The target is a GyrI-like small molecule binding domain-containing protein from Bacillota.

Target sequence: MYFRYHVNYDSPKTGQPVGLFVAVWHLVGKCLTEEETQEYWKNRKYFEEALPIPPFYSDGNTIGAVTWFKNNDKTSKLVNKLEFYFRMLKKYNVSVEVTETDSPGKIIYEDDYQVGVVASDIEK

Starting nanobody (VHH), numbered sequentially along the chain: QVQLQESGGGLVQAGGSLRLSCAASGRTSSIYETGWFRQAPGKEREFVAAITSDGSVTKYVDSVKGRFTISRDNSKNTVYLEMNSLKPEDTAVYYCGAALKKGLLSSPPKNYDYWGQGTQVTVSS

Predicted complex (target, then binder):
């Protein structure tokens, strides 16, 4: 079982709903106050240290991969640290939904917290 | 220590709308998730939608996406399910449940600690 927090608009890179981290990044420099932007960088540093960075980001994610969390004890602790992201999206009227699946796509990357997937040949 | 009471059910023609309410009382600060479920005769209770106590995240079963909206009013300790474009297959007793554990908006009924008594929704063809 995998799960993903996402918003209701799509990434042109992946063709999928934009994920939680990227959705808040879209607010930086547009909507966030100075105080909120400082808090954004603090939270970004925390997650860069706590969550492995999939290697497909090193070339800007040209393959269009999407990450999904695994449902385990490690990710349960990380979800508790997502409060800032949920609060910003709610404040700026961006709806957030969680989706669960056993079949997120073709797995091309995996660590203890997440999988990176691309669309399988059967999905459109 | 949490009491839930559903209201707003009734009889409606296909294509119609209803808004269900789930009023919570008691130790409502202990609630992390509120969910709506439904049960038709001879079937198991199935997940419909859920919302976090702060209203920041929602979850829906695929069959109701785009037709149903879950929301909450914290000043009234009330969660709503706005049901539009109703179909005969939506006919069921609708229950609200409250979960006292932080989670990922659980779909299984076993993860909910308190339940209301239910409200009947009947959609005529």
């Amino acid at each position: 079982m995998y799960f993903r927090y996402h918003v209701n608009y799509d990434s042109p890179k992946t063709g999928q709903p934009v994920g939680l981290f990227v959705a808040v990044w879209h607010l930086v420099g547009k909507c966030l106050t100075e105080e909120e932007t400082q808090e954004y960088w603090k939270n970004r540093k925390y997650f860069e240290e706590a969550l492995p960075i999939p290697p497909f980001y090193s070339d800007g994610n040209t393959i269009g991969a999407v990450t999904w969390f695994k449902n385990n004890d490690k990710t349960s602790k990380l979800v508790n640290k997502l409060e800032f992201y949920f609060r910003m999206l709610k404040k700026y009227n961006v709806s957030v939904e969680v989706t669960e699946t056993d079949s997120p796509g073709k797995i091309i990357y995996e660590d203890d917290y997440q999988v990176g997937v691309v669309a399988s040949d059967i999905e459109k | 220590q949490v009491q839930l009471q559903e209201s707003g059910g009734g009889l409606v023609q296909a294509g119609g709308s209803l808004r269900l309410s789930c009023a919570a009382s008691g130790r409502t600060s202990s609630i992390y998730e509120t969910g709506w479920f439904r049960q038709a005769p001879g079937k198991e209770r199935e997940f419909v939608a859920a919302i976090t106590s702060d209203g920041s995240v929602t979850k829906y079963v695929d069959s109701v996406k785009g037709r149903f909206t879950i929301s909450r009013d914290n000043s009234k300790n009330t969660v709503y399910l706005e049901m539009n474009s109703l179909k005969p297959e939506d006919t069921a007793v609708y229950y609200c449940g409250a979960a006292l554990k932080k989670g990922l908006l659980s779909s299984p009924p076993k993860n909910y600690d308190y339940w209301g008594q239910g409200t009947q929704v009947t959609v005529s063809s």

All structures and binding outcomes here are computational predictions, not experimental measurements.

## Mutant 1: A99G

A99G removes a methyl group from a binder CDR3 residue that has no persistent contact with the target. The mutant is predicted to bind more tightly than the starting design, and A99G is carried forward. Glycine makes no lasting contact either, so the contacts do not explain the gain.

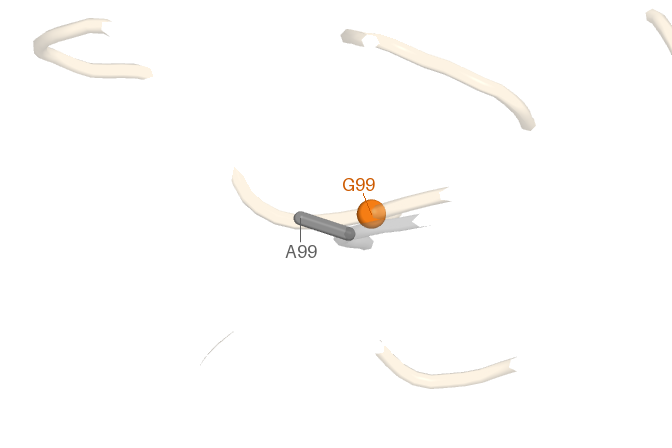
Binder mutation A99G, with no target residue near enough to draw; close-ups show old side chains in gray, new ones in orange and target residues in blue. Throughout, dashed lines are the polar contacts of just the one model drawn; only those that persist from model to model count as bonds in the text.

## Mutant 2: T58D

T58D alters a CDR2 residue that forms main-chain hydrogen bonds with target V96 and V98 and a side-chain hydrogen bond to the V96 backbone. The modelled complex is far weaker than that of the best design so far. The mutant has no reliable placement. Aspartate lacks threonine's hydroxyl donor, and its charge probably sits poorly against the target strand.

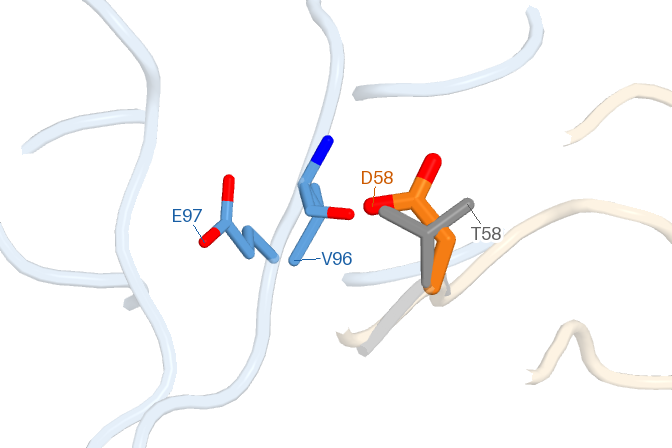
T58D overlaid on the earlier design's pose, with target V96 and E97.

## Mutant 3: S107T

S107T adds a methyl group to a CDR3 residue that grazes target E100. In silico, affinity is on par with the best design so far, and serine is retained. Threonine has no steady contact, and binder S56 and K65 lose their respective contacts with target K90 and T99, apparently at little cost.

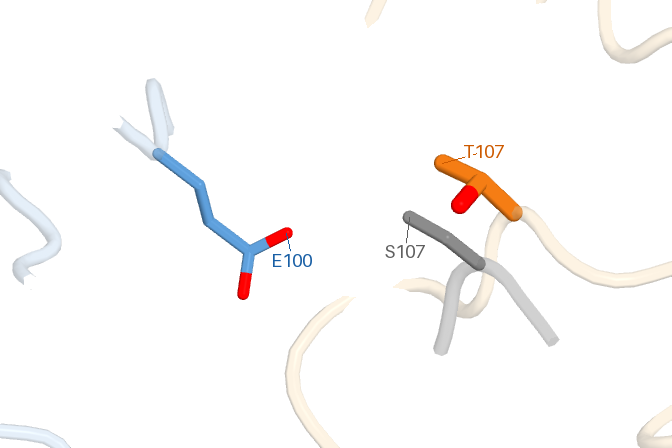
S107T beside target E100.

## Mutant 4: G55Q

G55Q adds a polar side chain in CDR2, where glycine lightly contacts target K90. This mutant is expected to bind less tightly than the best design so far and is set aside. Glutamine also only brushes K90. Binder L104 gains contact with target Y5, but binder K65 loses its salt bridge to target E97, which may contribute to the decline.

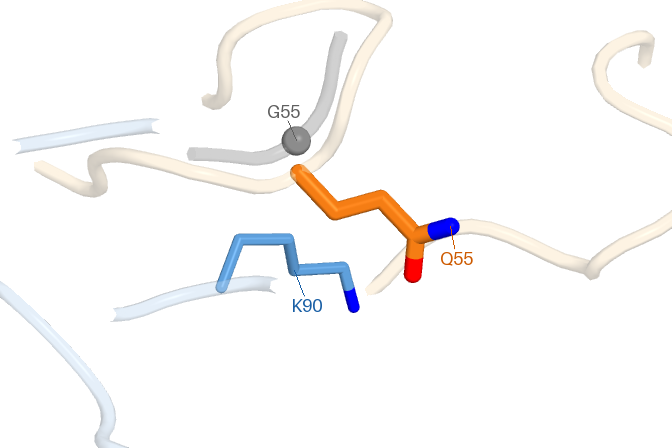
G55Q beside target K90.

## Mutant 5: K102S

K102S shortens and neutralizes a CDR3 residue in marginal contact with target N80. The complex is predicted to be much weaker than that of the best design so far. No dependable binding mode emerges, and lysine's slight contact does not explain so large a loss.

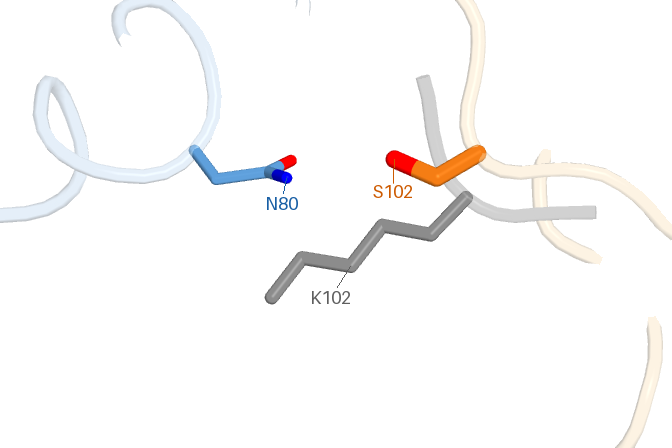
K102S beside target N80.

## Mutant 6: L105I

L105I moves the side-chain branch of a CDR3 residue that just reaches target V98. Computed affinity improves over the best design so far, which becomes A99G+L105I. Isoleucine touches V98 just as lightly, while binder D54 and S56 lose their contacts with target K90. These changes do not account for the gain, although β-branching might favor a useful loop shape.

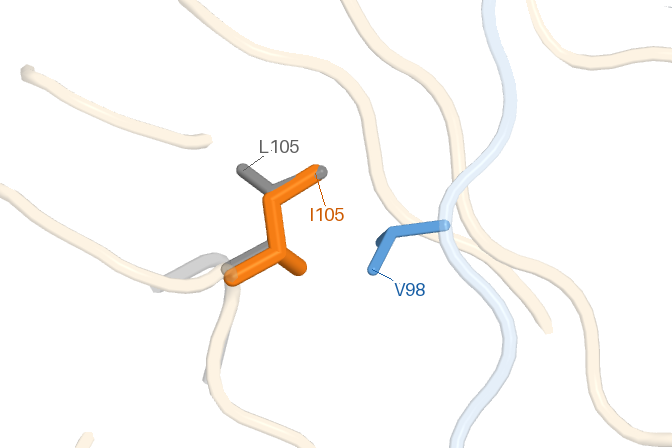
L105I beside target V98.

## Mutant 7: V57I

V57I enlarges a CDR2 residue nestled against target Y5, F86 and V98. The mutant is predicted to bind far less tightly than the best design so far. Isoleucine keeps the same partners, and binder D54 regains its backbone hydrogen bond to target K90, so the contacts show no obvious defect. The hydrophobic site may be too snug for an extra carbon.

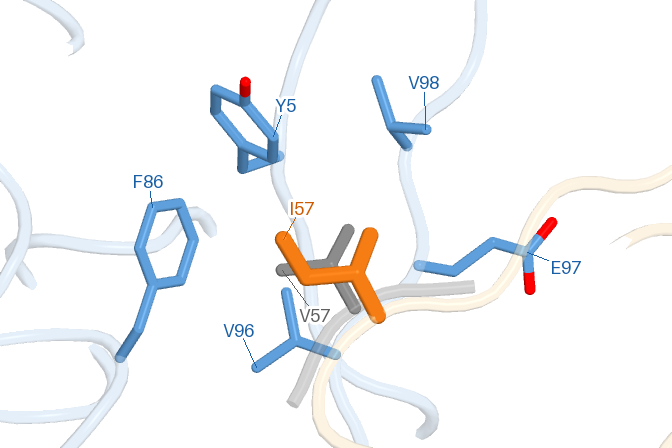
V57I among target Y5, F86, V96, E97 and V98.

## Mutant 8: S107H

S107H places an imidazole ring in CDR3, where serine skims target E100. The modelled complex is much less stable than that of the best design so far. The binder's position becomes uncertain. Since threonine is tolerated, the larger ring may exceed the available room.

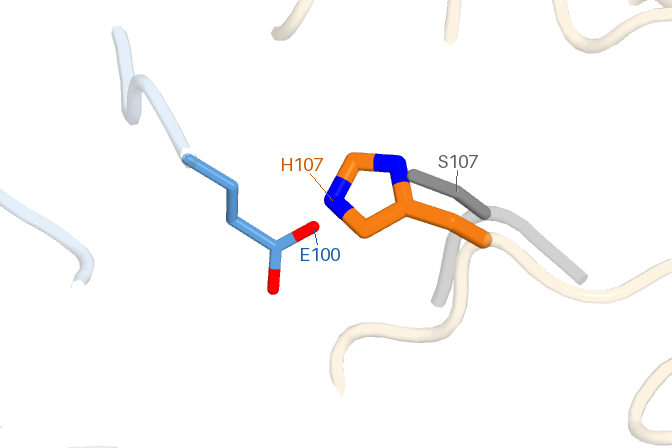
S107H overlaid on the earlier design's pose, with target E100.

## Mutant 9: I105D

I105D puts a carboxylate at the CDR3 position that lightly touches target V98. Predicted affinity falls sharply relative to the best design so far, and isoleucine stays. The mutant cannot be placed with confidence. Taken with the leucine and isoleucine results, this suggests that the position needs a nonpolar side chain, perhaps to organize the loop.

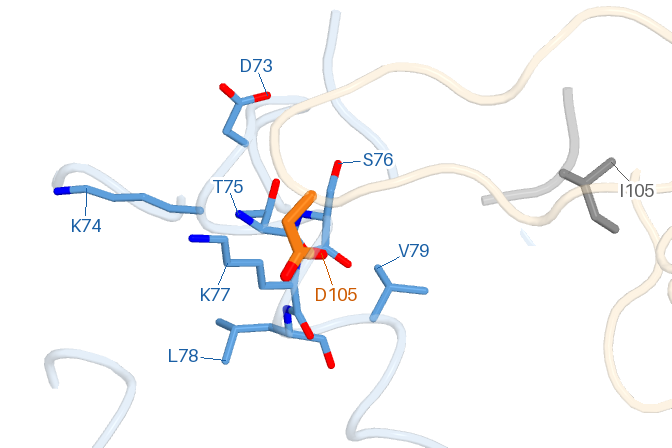
I105D overlaid on the earlier design's pose, with target residues D73 through V79.

## Mutant 10: S107D

S107D makes an acid of the CDR3 serine at the edge of target E100. The mutant is expected to bind far more weakly than the best design so far. Its pose is unresolved. Repulsion from E100 is plausible, although the histidine result implies that charge is not the only constraint.

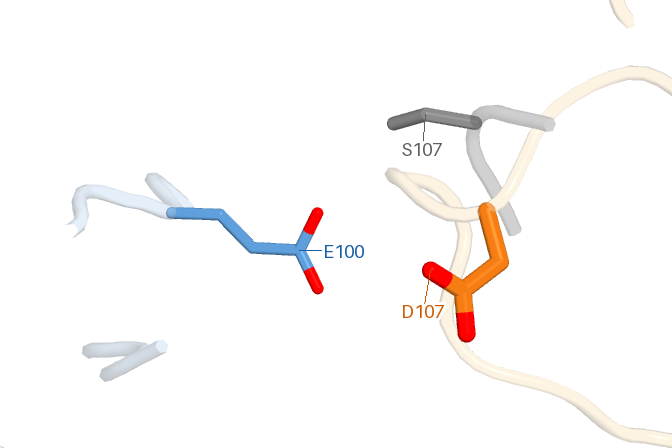
S107D overlaid on the earlier design's pose, with target E100.

## Mutant 11: K59L

K59L replaces a CDR2 lysine that lies against target V98 and E100 and forms a salt bridge with the latter. The computed complex is far weaker than that of the best design so far. No trustworthy arrangement is found. Leucine offers nonpolar surface but cannot pair with glutamate, which likely explains the loss.

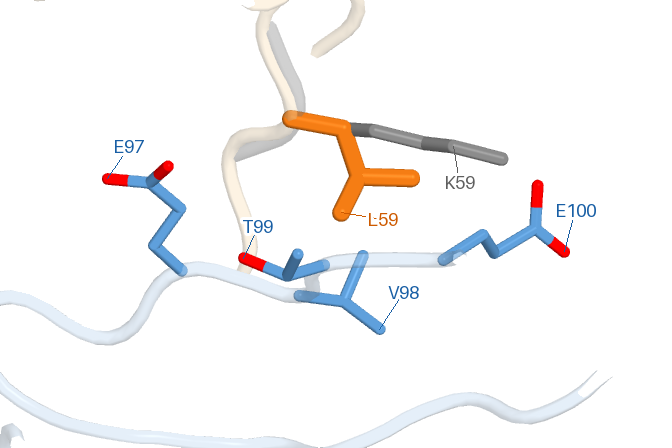
K59L overlaid on the earlier design's pose, with target E97, V98, T99 and E100.

## Mutant 12: G103N

G103N adds an amide side chain where CDR3 brushes target V79 and N80. In silico, affinity drops steeply relative to the best design so far. The binding mode is ill defined. The loop may need glycine's backbone freedom, or its small size beside the target helix.

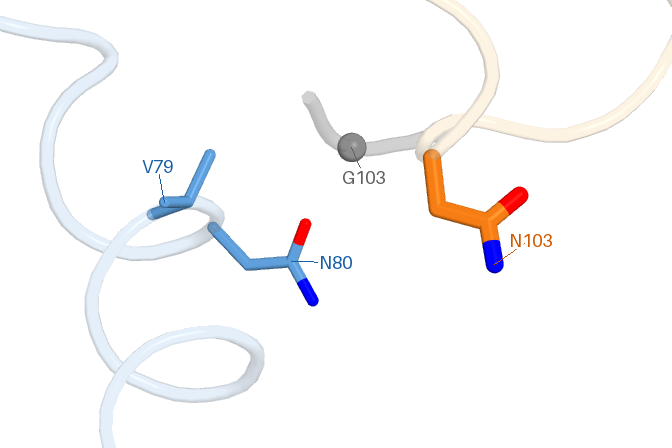
G103N overlaid on the earlier design's pose, with target V79 and N80.

## Mutant 13: K59Y

K59Y substitutes an aromatic ring for the CDR2 lysine that contacts target V98 and pairs with E100. Binding is predicted to be far weaker than for the best design so far. As with leucine, placement is unreliable, suggesting that neither bulk nor a hydroxyl replaces the positive charge.

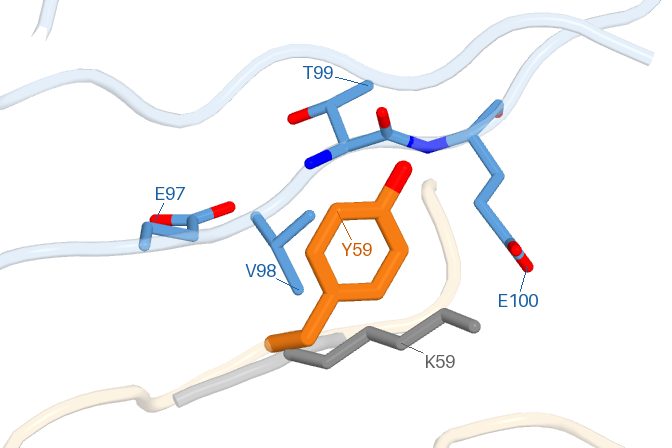
K59Y overlaid on the earlier design's pose, with target E97, V98, T99 and E100.

## Mutant 14: G103Y

G103Y introduces a large ring at the CDR3 glycine that grazes target V79 and N80. The modelled complex is much weaker than that of the best design so far. It has no well-defined geometry. Similar results for asparagine and tyrosine point to the loss of glycine itself as the likely cause.

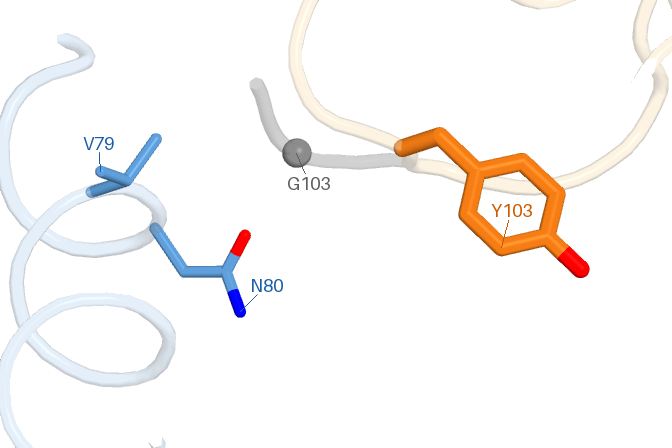
G103Y overlaid on the earlier design's pose, with target V79 and N80.

## Mutant 15: G55E

G55E brings a negative charge to the CDR2 position that just meets target K90. Computed affinity is about level with the best design so far, and the mutation is not kept. Glutamate forms no persistent target contact, so a nearby opposite charge does not guarantee a salt bridge.

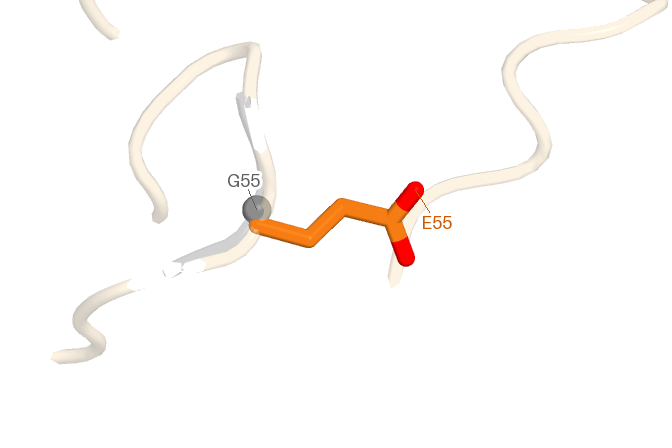
G55E, with no target residue close enough to draw.

## Mutant 16: G55P

G55P exchanges the flexible CDR2 glycine, in slight contact with target K90, for a cyclic residue. The mutant is predicted to bind much less tightly than the best design so far. Proline rests against target F86, and binder V57 gains contact with target E97. Proline's restricted backbone may strain the turn enough to outweigh these additions.

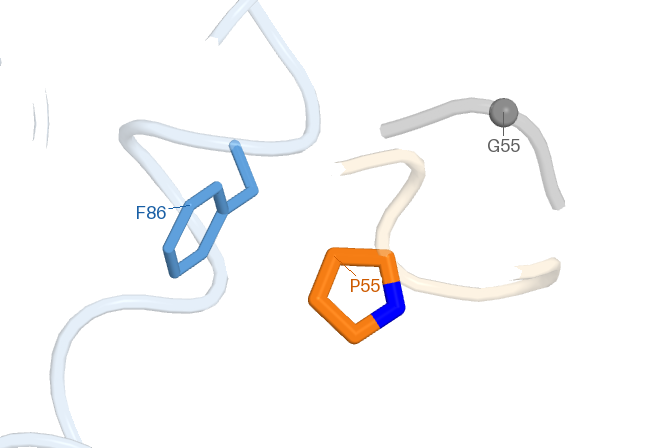
G55P beside target F86, with the earlier binder overlaid on the new pose.

## Mutant 17: L104S

L104S puts a small polar residue in place of the CDR3 leucine that leans on target F3. The complex is expected to be far weaker than that of the best design so far. The binder has no convincing placement, probably because serine cannot supply the hydrophobic contact with F3.

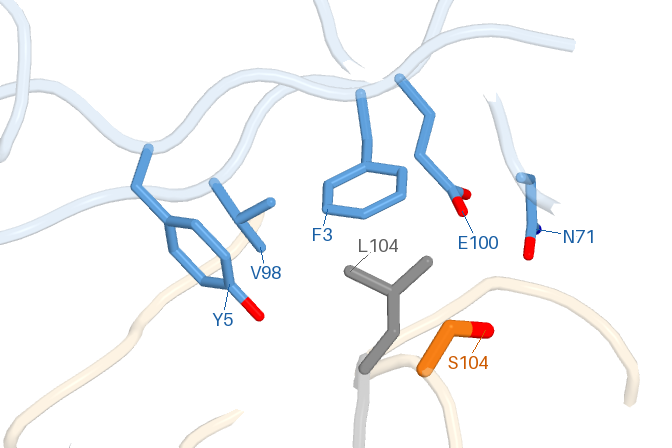
L104S overlaid on the earlier design's pose, with target F3, Y5, N71, V98 and E100.

## Mutant 18: G55Y

G55Y adds a phenol ring in CDR2, where glycine only skims target K90. Predicted affinity improves greatly over the best design so far, and the mutation is kept. Tyrosine lies against target E83, F86, R87 and K90 and hydrogen-bonds to E83. Binder S56 gains a hydrogen bond to target K90, while binder V57 loses contact with target V98. The broad ring and its hydroxyl probably complement this helix in a way that glutamine, glutamate and proline cannot.

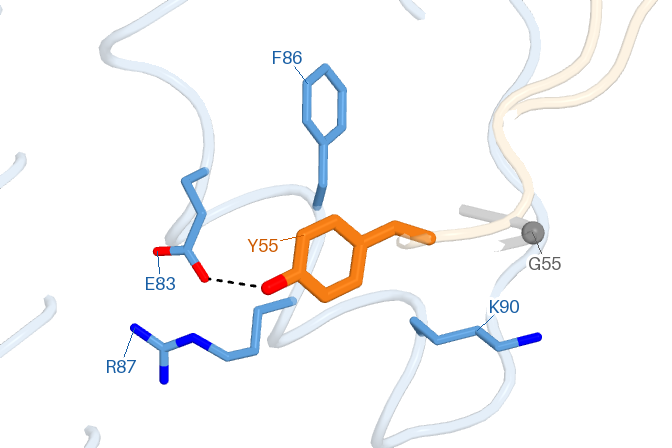
G55Y among target E83, F86, R87 and K90.

## Final design and target preferences

The best design overall is G55Y+A99G+L105I. It is predicted to bind far more tightly than the starting nanobody, and its interface is modelled with confidence.

Final sequence: QVQLQESGGGLVQAGGSLRLSCAASGRTSSIYETGWFRQAPGKEREFVAAITSDYSVTKYVDSVKGRFTISRDNSKNTVYLEMNSLKPEDTAVYYCGAGLKKGLISSPPKNYDYWGQGTQVTVSS

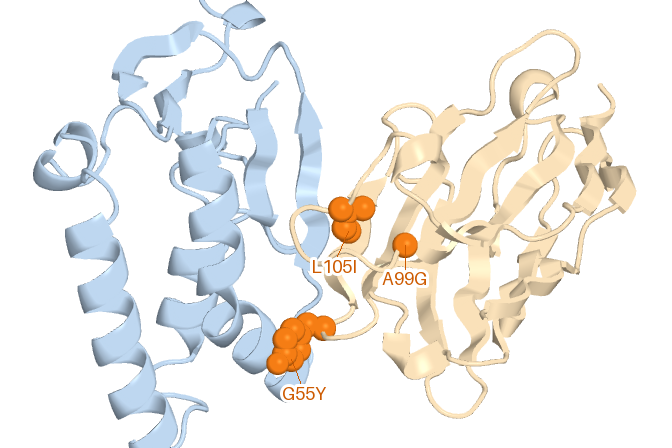
The final complex, with the target in pale blue, the binder in pale orange and the side chains changed by G55Y+A99G+L105I as orange spheres.

The predictions favor an interface carried mainly by CDR2. Binder Y55 covers the target helix from E83 to K90, with S56 hydrogen-bonding alongside. The compact binder V57 fits against target Y5, F86 and V96, binder T58 pairs with the target strand at V96 and V98, and binder K59 supplies a positive charge for target E100. Framework Y60 and K65 also engage target E97, although neither is tested by mutation.

In CDR3, the predictions favor a hydrophobic L104 against target F3 and V98, isoleucine at 105, glycine at 103, and serine or threonine at 107. They also favor binder G99 and K102, for reasons the contacts leave open. On the binder, they disfavor proline or glutamine at 55, extra bulk at 57 or 103, aspartate at 58, 105 or 107, histidine at 107, serine at 102 or 104, and loss of the charge at 59.